The target is a polyketide cyclase/dehydrase from Actinomycetes.

Target sequence: MPNVTVSKELPVSKEQAWALLTDLSRYEEWLSLHQGWRSELPAELSQGAKVTEIIAIMGMANKIEWNFDSYEAPSTVRMSGTGMAGVKIAFTLSVQENGSGSAASIDADFSGQMVVGAIGTAIAKTARKELEQSLDTFAGLLG

Starting minibinder: MITEDQFLDELPRELQGIFADWMRALAKNPGGETLKRITKLYLARWKEFNDVDTKRYAALKAASQ

A model of the two together, with the target as the first chain:
Amino acid sequence: MPNVTVSKELPVSKEQAWALLTDLSRYEEWLSLHQGWRSELPAELSQGAKVTEIIAIMGMANKIEWNFDSYEAPSTVRMSGTGMAGVKIAFTLSVQENGSGSAASIDADFSGQMVVGAIGTAIAKTARKELEQSLDTFAGLLG
Amino acid sequence: MITEDQFLDELPRELQGIFADWMRALAKNPGGETLKRITKLYLARWKEFNDVDTKRYAALKAASQ
């Protein structure tokens, strides 16, 4: 069961980090996997909300309907969906206080009948690289 | 002659199969020509799908106002 967790310390408050991390309209500025939205975006996220995104899995675009499984502002949000060939993805985005600033984390779970062995390893390795780079860009937007 | 709705239903099913073949090729030989060929096929078919899907989404947004 491939899983990826990336984190980045931030020079801003938890609330400032949370606001950017959960602003779906700004994903194009920092999330390298993001290729666009195919639904209206809610003004505020909530459990049970749905949005449709074009997102890359190993550079291969997928149209995914995300279901927001939980939303606990200003700390954590989880969304899950299914991509091509039964590849299932769950993202958990979180922020915590860290000394005088904060830290943001992205946890990605990949599953599915074909997501095993070398395939699973490749998906996780590529996702880790992309998400680490994305959090670096994210931090740059904050300061 | 198929409608946009039929196209948007049928091509995703083809893309499912191409993506599964891509995953199998990745498992066999990640540096091989088969993987490269399937990658190019997926990207081309995805572009066809996405061009239509983008127009439909734009039309739906316009109709909501």
């Amino acid at each position: 069961m491939p899983n990826v967790t990336v984190s980045k310390e931030l020079p801003v408050s938890k609330e400032q980090a949370w606001a950017l991390l959960t602003d779906l309209s700004r994903y194009e500025e920092w999330l390298s996997l993001h290729q666009g939205w195919r639904s209206e975006l809610p003004a505020e996220l909530s459990q049970g909300a749905k949005v449709t995104e074009i997102i890359a899995i190993m550079g291969m675009a997928n149209k995914i309907e995300w279901n927001f499984d939980s939303y606990e502002a200003p700390s954590t949000v989880r969304m899950s969906g299914t991509g091509m060939a039964g590849v299932k993805i769950a993202f958990t985005l979180s922020v915590q206080e860290n000394g005088s600033g904060s830290a943001a984390s992205i946890d990605a779970d990949f599953s599915g009948q074909m997501v095993v062995g070398a395939i699973g390893t490749a998906i996780a390795k590529t996702a880790r690289k992309e998400l680490e780079q994305s959090l670096d860009t994210f931090a740059g937007l904050l300061g | 002659m198929i409608t946009e709705d039929q196209f948007l239903d049928e091509l995703p099913r083809e893309l499912q199969g191409i993506f599964a073949d891509w995953m199998r090729a990745l498992a066999k030989n990640p540096g091989g020509e088969t993987l490269k060929r399937i990658t190019k096929l997926y990207l081309a078919r995805w572009k066809e799908f996405n061009d239509v899907d983008t127009k439909r989404y734009a039309a739906l947004k316009a109709a909501s106002q």

All structures and binding changes here are computational predictions, not measurements.

Q: What happens when the binder's first helix takes the mutation F19Y?

A: It is predicted to weaken binding. The binder's Phe19 lies against the target's Ile57, Met60, Met84 and Ala85, while Tyr19 keeps only the methionines. The added hydroxyl probably fits poorly in this nonpolar patch. The starting design remains the parent, the design on which each new round builds.

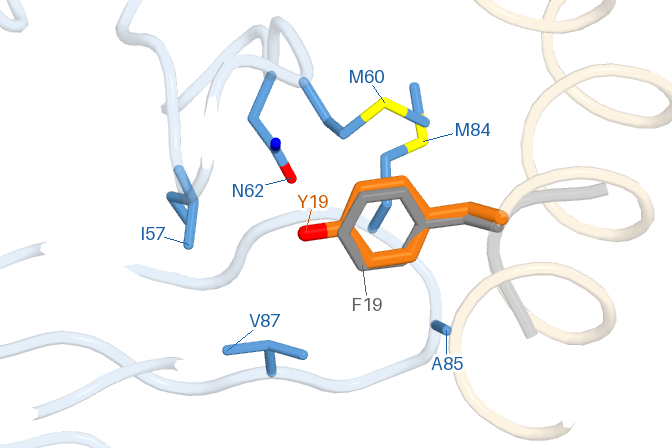
F19Y near the target's Ile57, Met60, Met84 and Ala85, with the old side chain gray, the new one orange and target residues blue. Throughout, dashed lines are the polar contacts of just the one model drawn; the text follows the consensus of the predictions, so the two can differ.

Q: How does T54V/Y57F, in the second helix, compare?

A: The pair is predicted to strengthen binding and becomes the parent. The binder's Thr54 hydrogen-bonds to the target's Arg38, whereas Val54 rests against it. Phe57 keeps Tyr57's packing on the target's Arg38 and Ser39 but gives up a hydrogen bond to the Ser39 backbone. Nonpolar contact may suit this loop, since arginine has a long hydrocarbon stem, though neither mutation can be credited alone.

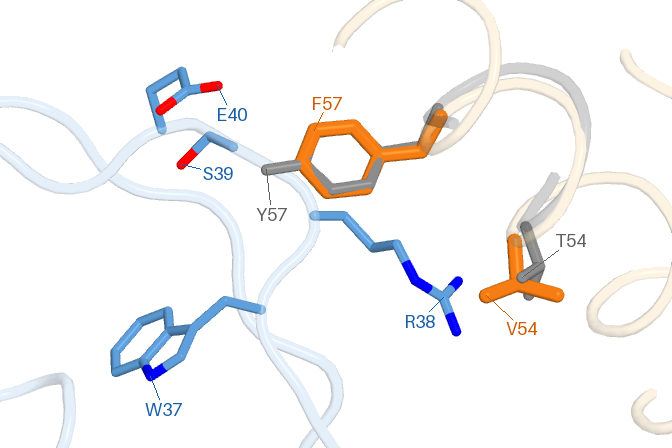
T54V/Y57F beside the target's Trp37, Arg38, Ser39 and Glu40.

Q: What does R24K/F49Y do?

A: Predicted binding is about the same, so the parent stays. The binder's Lys24 leans on the target's Met114, which Arg24 only grazes. Tyr49 keeps Phe49's contact with the target's Lys63 and adds a hydrogen bond to it. These extra contacts bring no clear net gain.

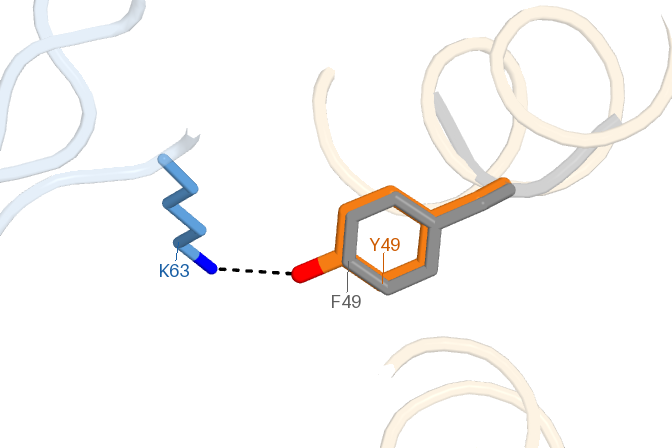
F49Y next to the target's Lys63.

Q: What about A20Y/F57N, with a mutation in each helix?

A: This round is predicted to weaken binding sharply. The binder's Tyr20 settles against the target's Ala85 and Met114, which Ala20 hardly reaches. But Asn57 merely brushes the target's Arg38 and Lys63, and the binder's Val54 loses Arg38. Removing the ring at 57 is a plausible cause, although the bulkier Tyr20 could contribute.

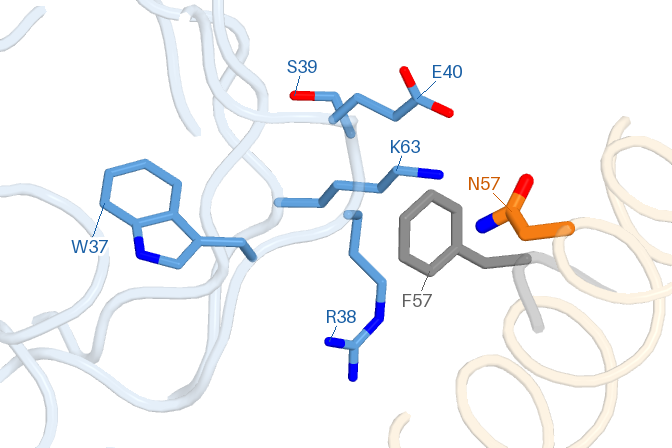
F57N with the target's Trp37 through Glu40 and Lys63.

Q: How does the binder respond to F19W/Y42D?

A: The pair is predicted to weaken binding greatly, and the variant cannot be placed reliably on the target. In the parent, Phe19 and Tyr42 both lie on the target's Met60 and Met84, and Tyr42 hydrogen-bonds to the target's Ala61 backbone. Tryptophan may crowd this patch, and aspartate brings a charge to it, but their effects cannot be separated.

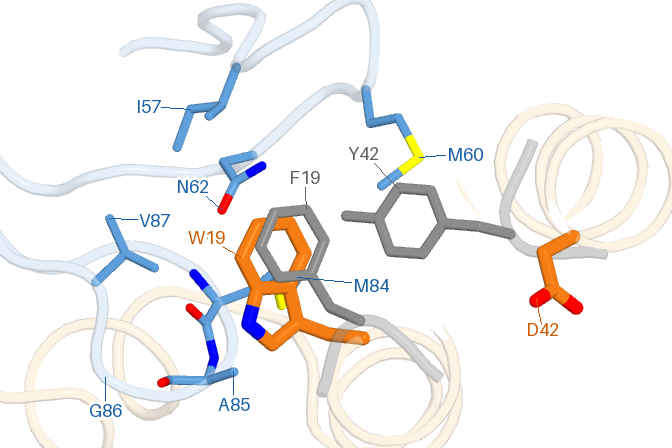
F19W/Y42D laid onto the parent's pose, near the target's Ile57, Met60 and Met84.

Q: What is the effect of F57K alone?

A: It is predicted to weaken binding severely, leaving no trustworthy pose. The parent's Phe57 offers a flat face to the target's Arg38 and Ser39. Lysine lacks that face and would put a positive charge near the arginine, both likely drawbacks.

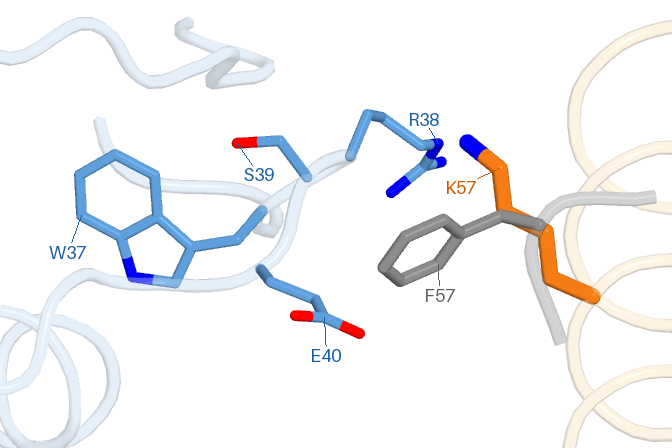
F57K beside the target's Arg38 and Ser39.

Q: Back in the first helix, what comes of M23W?

A: The mutation is predicted to weaken binding substantially. Like Met23, the binder's Trp23 touches the target's Val87, Met114 and Ile119, and it also reaches Met58 and Ile123. Meanwhile, the binder's Phe19 loses the target's Ala85, and its Leu26 loses Met58. The rigid ring seems to gain contacts at its neighbors' expense, where flexible methionine fits alongside them.

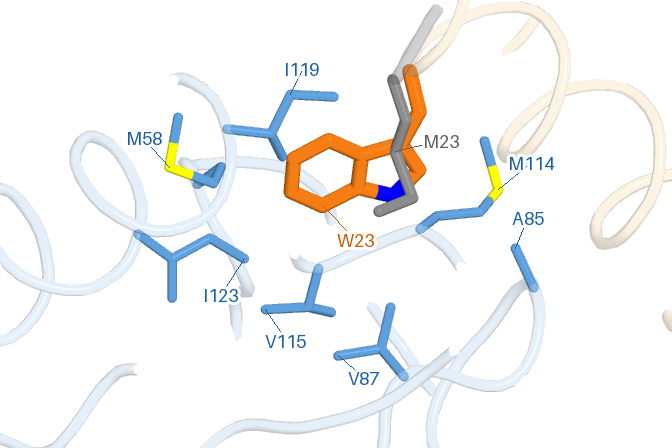
M23W among the target's Met58, Val87, Met114, Ile119 and Ile123.

Q: And M23F/W46Q?

A: Together they are predicted to weaken binding drastically, and no dependable pose emerges. Phenylalanine brings another rigid ring to the binder's position 23. Glutamine replaces the binder's Trp46, whose broad surface spans the target's Ile54, Ala61, Asn62 and Lys63. Either mutation, or both, could be responsible.

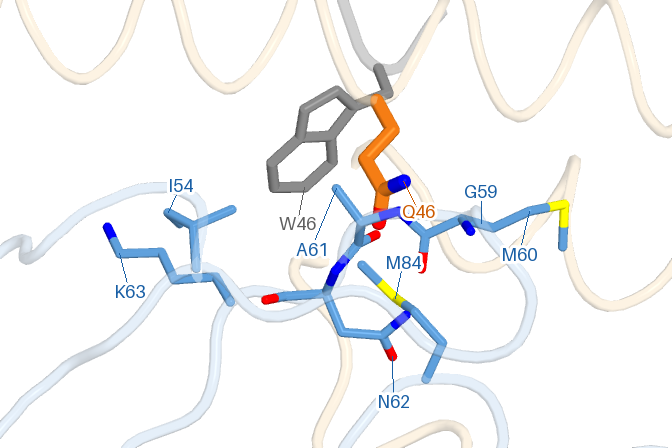
W46Q laid onto the parent's pose, near the target's Ile54, Ala61, Asn62 and Lys63.

Q: How does F57D fare?

A: It is predicted to weaken binding. The binder's Asp57 still touches the target's Arg38, but forms no salt bridge and lets go of Ser39. The binder's Val54 also loses Arg38. New contacts do not compensate: the binder's Lys61 meets the target's Ser39 and hydrogen-bonds to its backbone, and its Asp53 packs against the target's Lys63. The ring apparently serves this loop better than an opposite charge does.

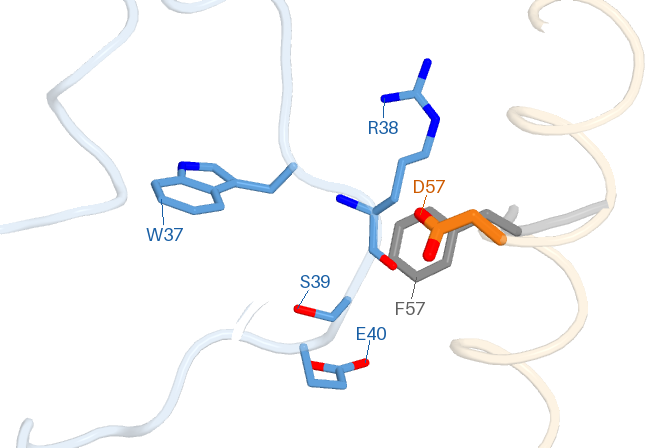
F57D near the target's Arg38 and Ser39.

Q: What happens when Q16N shortens a side chain in the first helix?

A: The change is predicted to strengthen binding, and it joins T54V/Y57F in the new parent. The binder's Asn16, like Gln16, rests on the target's Met84 and hydrogen-bonds to the Ala85 backbone. The contacts alone do not explain the gain, though a shorter amide may give up less freedom in making the same bond.

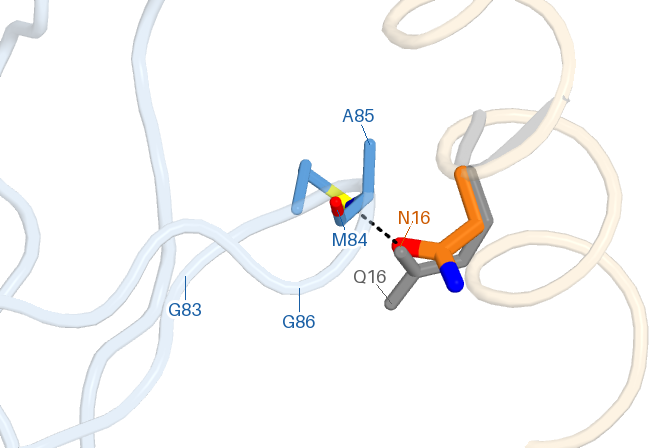
Q16N beside the target's Gly83, Met84, Ala85 and Gly86.

Q: What does E33P do in the second helix?

A: Predicted binding is essentially unchanged, and the mutation is not kept. Neither Glu33 nor Pro33 makes lasting contact with the target. Elsewhere, the binder's Arg24 comes to rest on the target's Met114, without evident benefit.

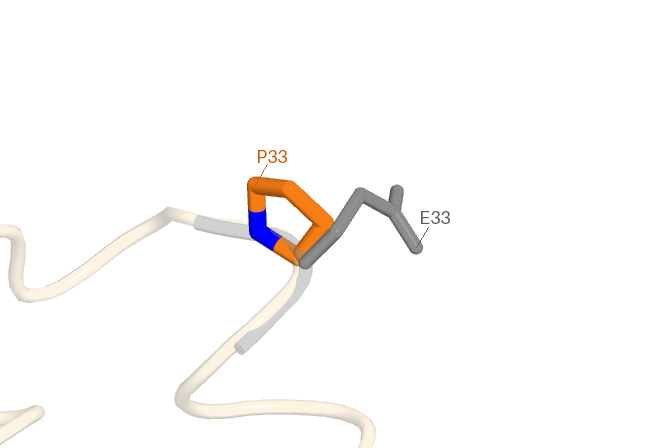
E33P, with no target residue close enough to be drawn.

Q: What follows from F19T?

A: Threonine here is predicted to weaken binding. In this parent, Phe19 touches the target's Ile57, Met60 and Met84. Thr19 contacts Met84 and Ala85 but misses Ile57 and Met60, probably because it is too short to span the patch.

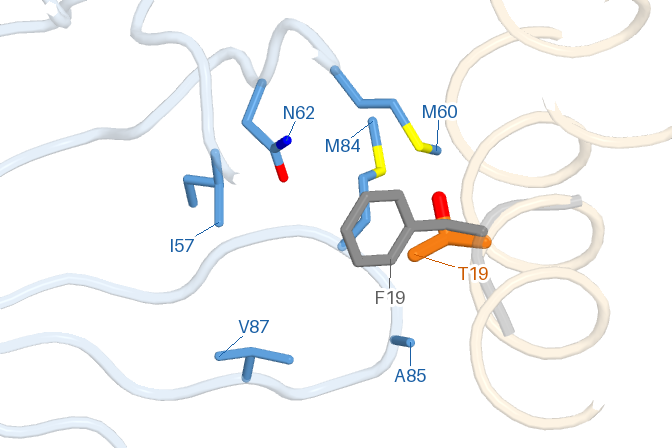
F19T near the target's Ile57, Met60, Met84 and Ala85.

Q: How does the combination F19R/F57Y turn out?

A: It is predicted to weaken binding by a wide margin. The binder's Arg19 hydrogen-bonds to the target's Asn62 and Ala61 backbone and lies against Met84 and Ala85, but abandons Ile57 and Met60. Tyr57 restores its bond to the target's Ser39 backbone, while the binder's Val54 loses Arg38. Both mutations may contribute, but lost contact with Ile57 is common to tyrosine, threonine and arginine at 19, suggesting that it matters.

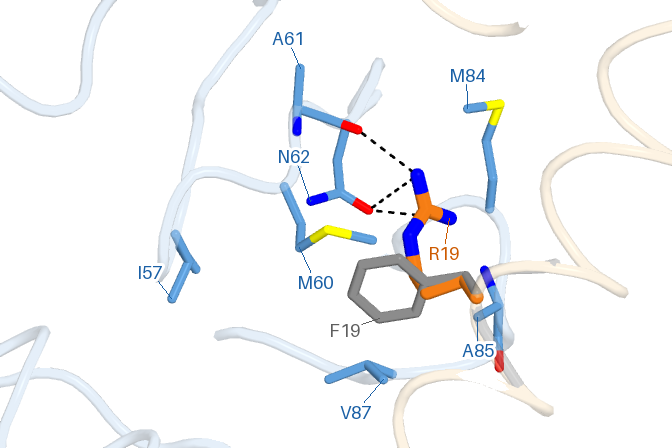
F19R with the target's Ile57, Met60, Ala61, Asn62, Met84 and Ala85.

Q: What about T34E in the second helix?

A: Predicted binding stays about level, and the parent is retained. Neither Thr34 nor Glu34 holds a steady contact with the target, so the new charge probably has little to act on.

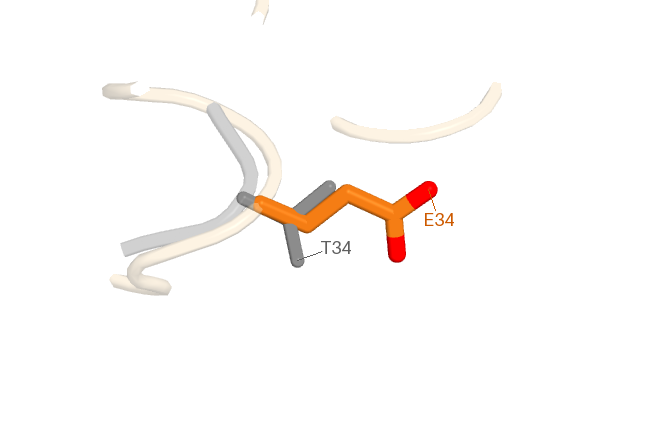
T34E, with no target residue near enough to show.

Q: What happens when A27G removes a methyl group?

A: It is predicted to weaken binding dramatically, and the binder's placement becomes uncertain. The parent's Ala27 sits against the target's Ile119. Glycine removes that side chain and also tends to destabilize helices, so the cost may involve both packing and the shape of the first helix.

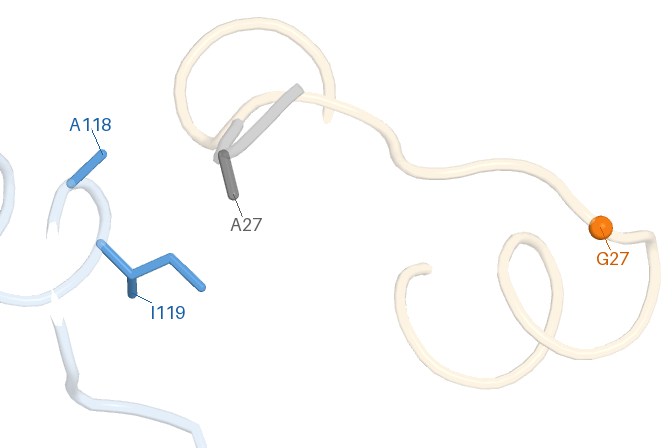
A27G laid onto the parent's pose, beside the target's Ala118 and Ile119.

Q: How does F49E compare with the parent?

A: It is predicted to weaken binding heavily. The binder's Phe49 lies along the target's Lys63, but Glu49 forms no salt bridge with that lysine and only skims the target's Met84. The binder's Val54 loses the target's Arg38, while its Ala20 and Arg24 pick up Met114. Since tyrosine at 49 was tolerated alongside R24K, a ring against the lysine's stem seems to be what counts.

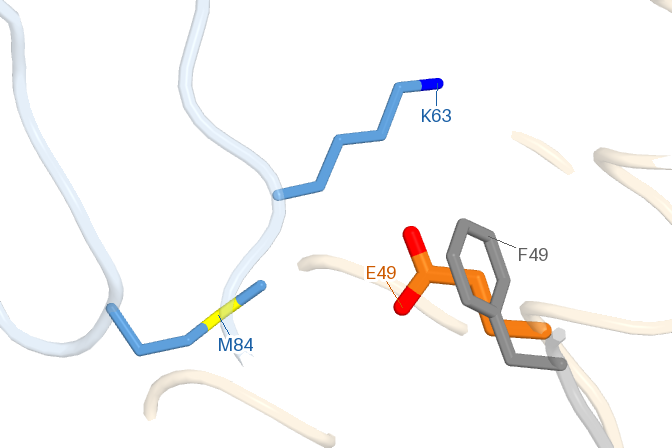
F49E near the target's Lys63 and Met84.

The best design overall carries Q16N/T54V/Y57F. It is predicted to bind far more strongly than the starting design, with a confidently modelled interface.

Final sequence: MITEDQFLDELPRELNGIFADWMRALAKNPGGETLKRITKLYLARWKEFNDVDVKRFAALKAASQ

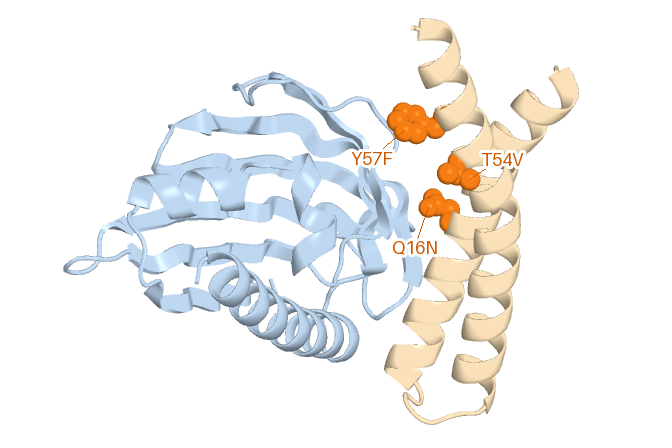
The final complex, with the target pale blue, the binder pale orange and side chains that differ from the start as orange spheres.

For this target, the predictions favor a well-fitted nonpolar face on the binder's first helix: Phe19 against the target's Ile57, Met60 and Met84, flexible Met23 against Val87, Met114 and Ile119, and Ala27 against Ile119. A short amide at binder position 16 suits the target's Ala85 backbone. The binder's Leu15, Trp22 and Leu26 also meet target methionines, but were never varied.

On the second helix, the predictions favor rings beside the target's basic residues: position 49 on Lys63, and Phe57, together with Val54, on Arg38. The binder's Asn50 hydrogen-bonds to that arginine, and its Asp53 forms salt bridges with both residues, though neither position was mutated. The binder's Tyr42 and Trp46 cover the target strand around Ala61 and look worth keeping, although each was replaced only within a pair.

The changes to avoid, by these predictions, are polar or charged side chains at binder position 19, bulky rings at 23, glycine at 27, and charges in place of the rings at 49 and 57. The mutations tried at 33 and 34, away from the interface, make little predicted difference.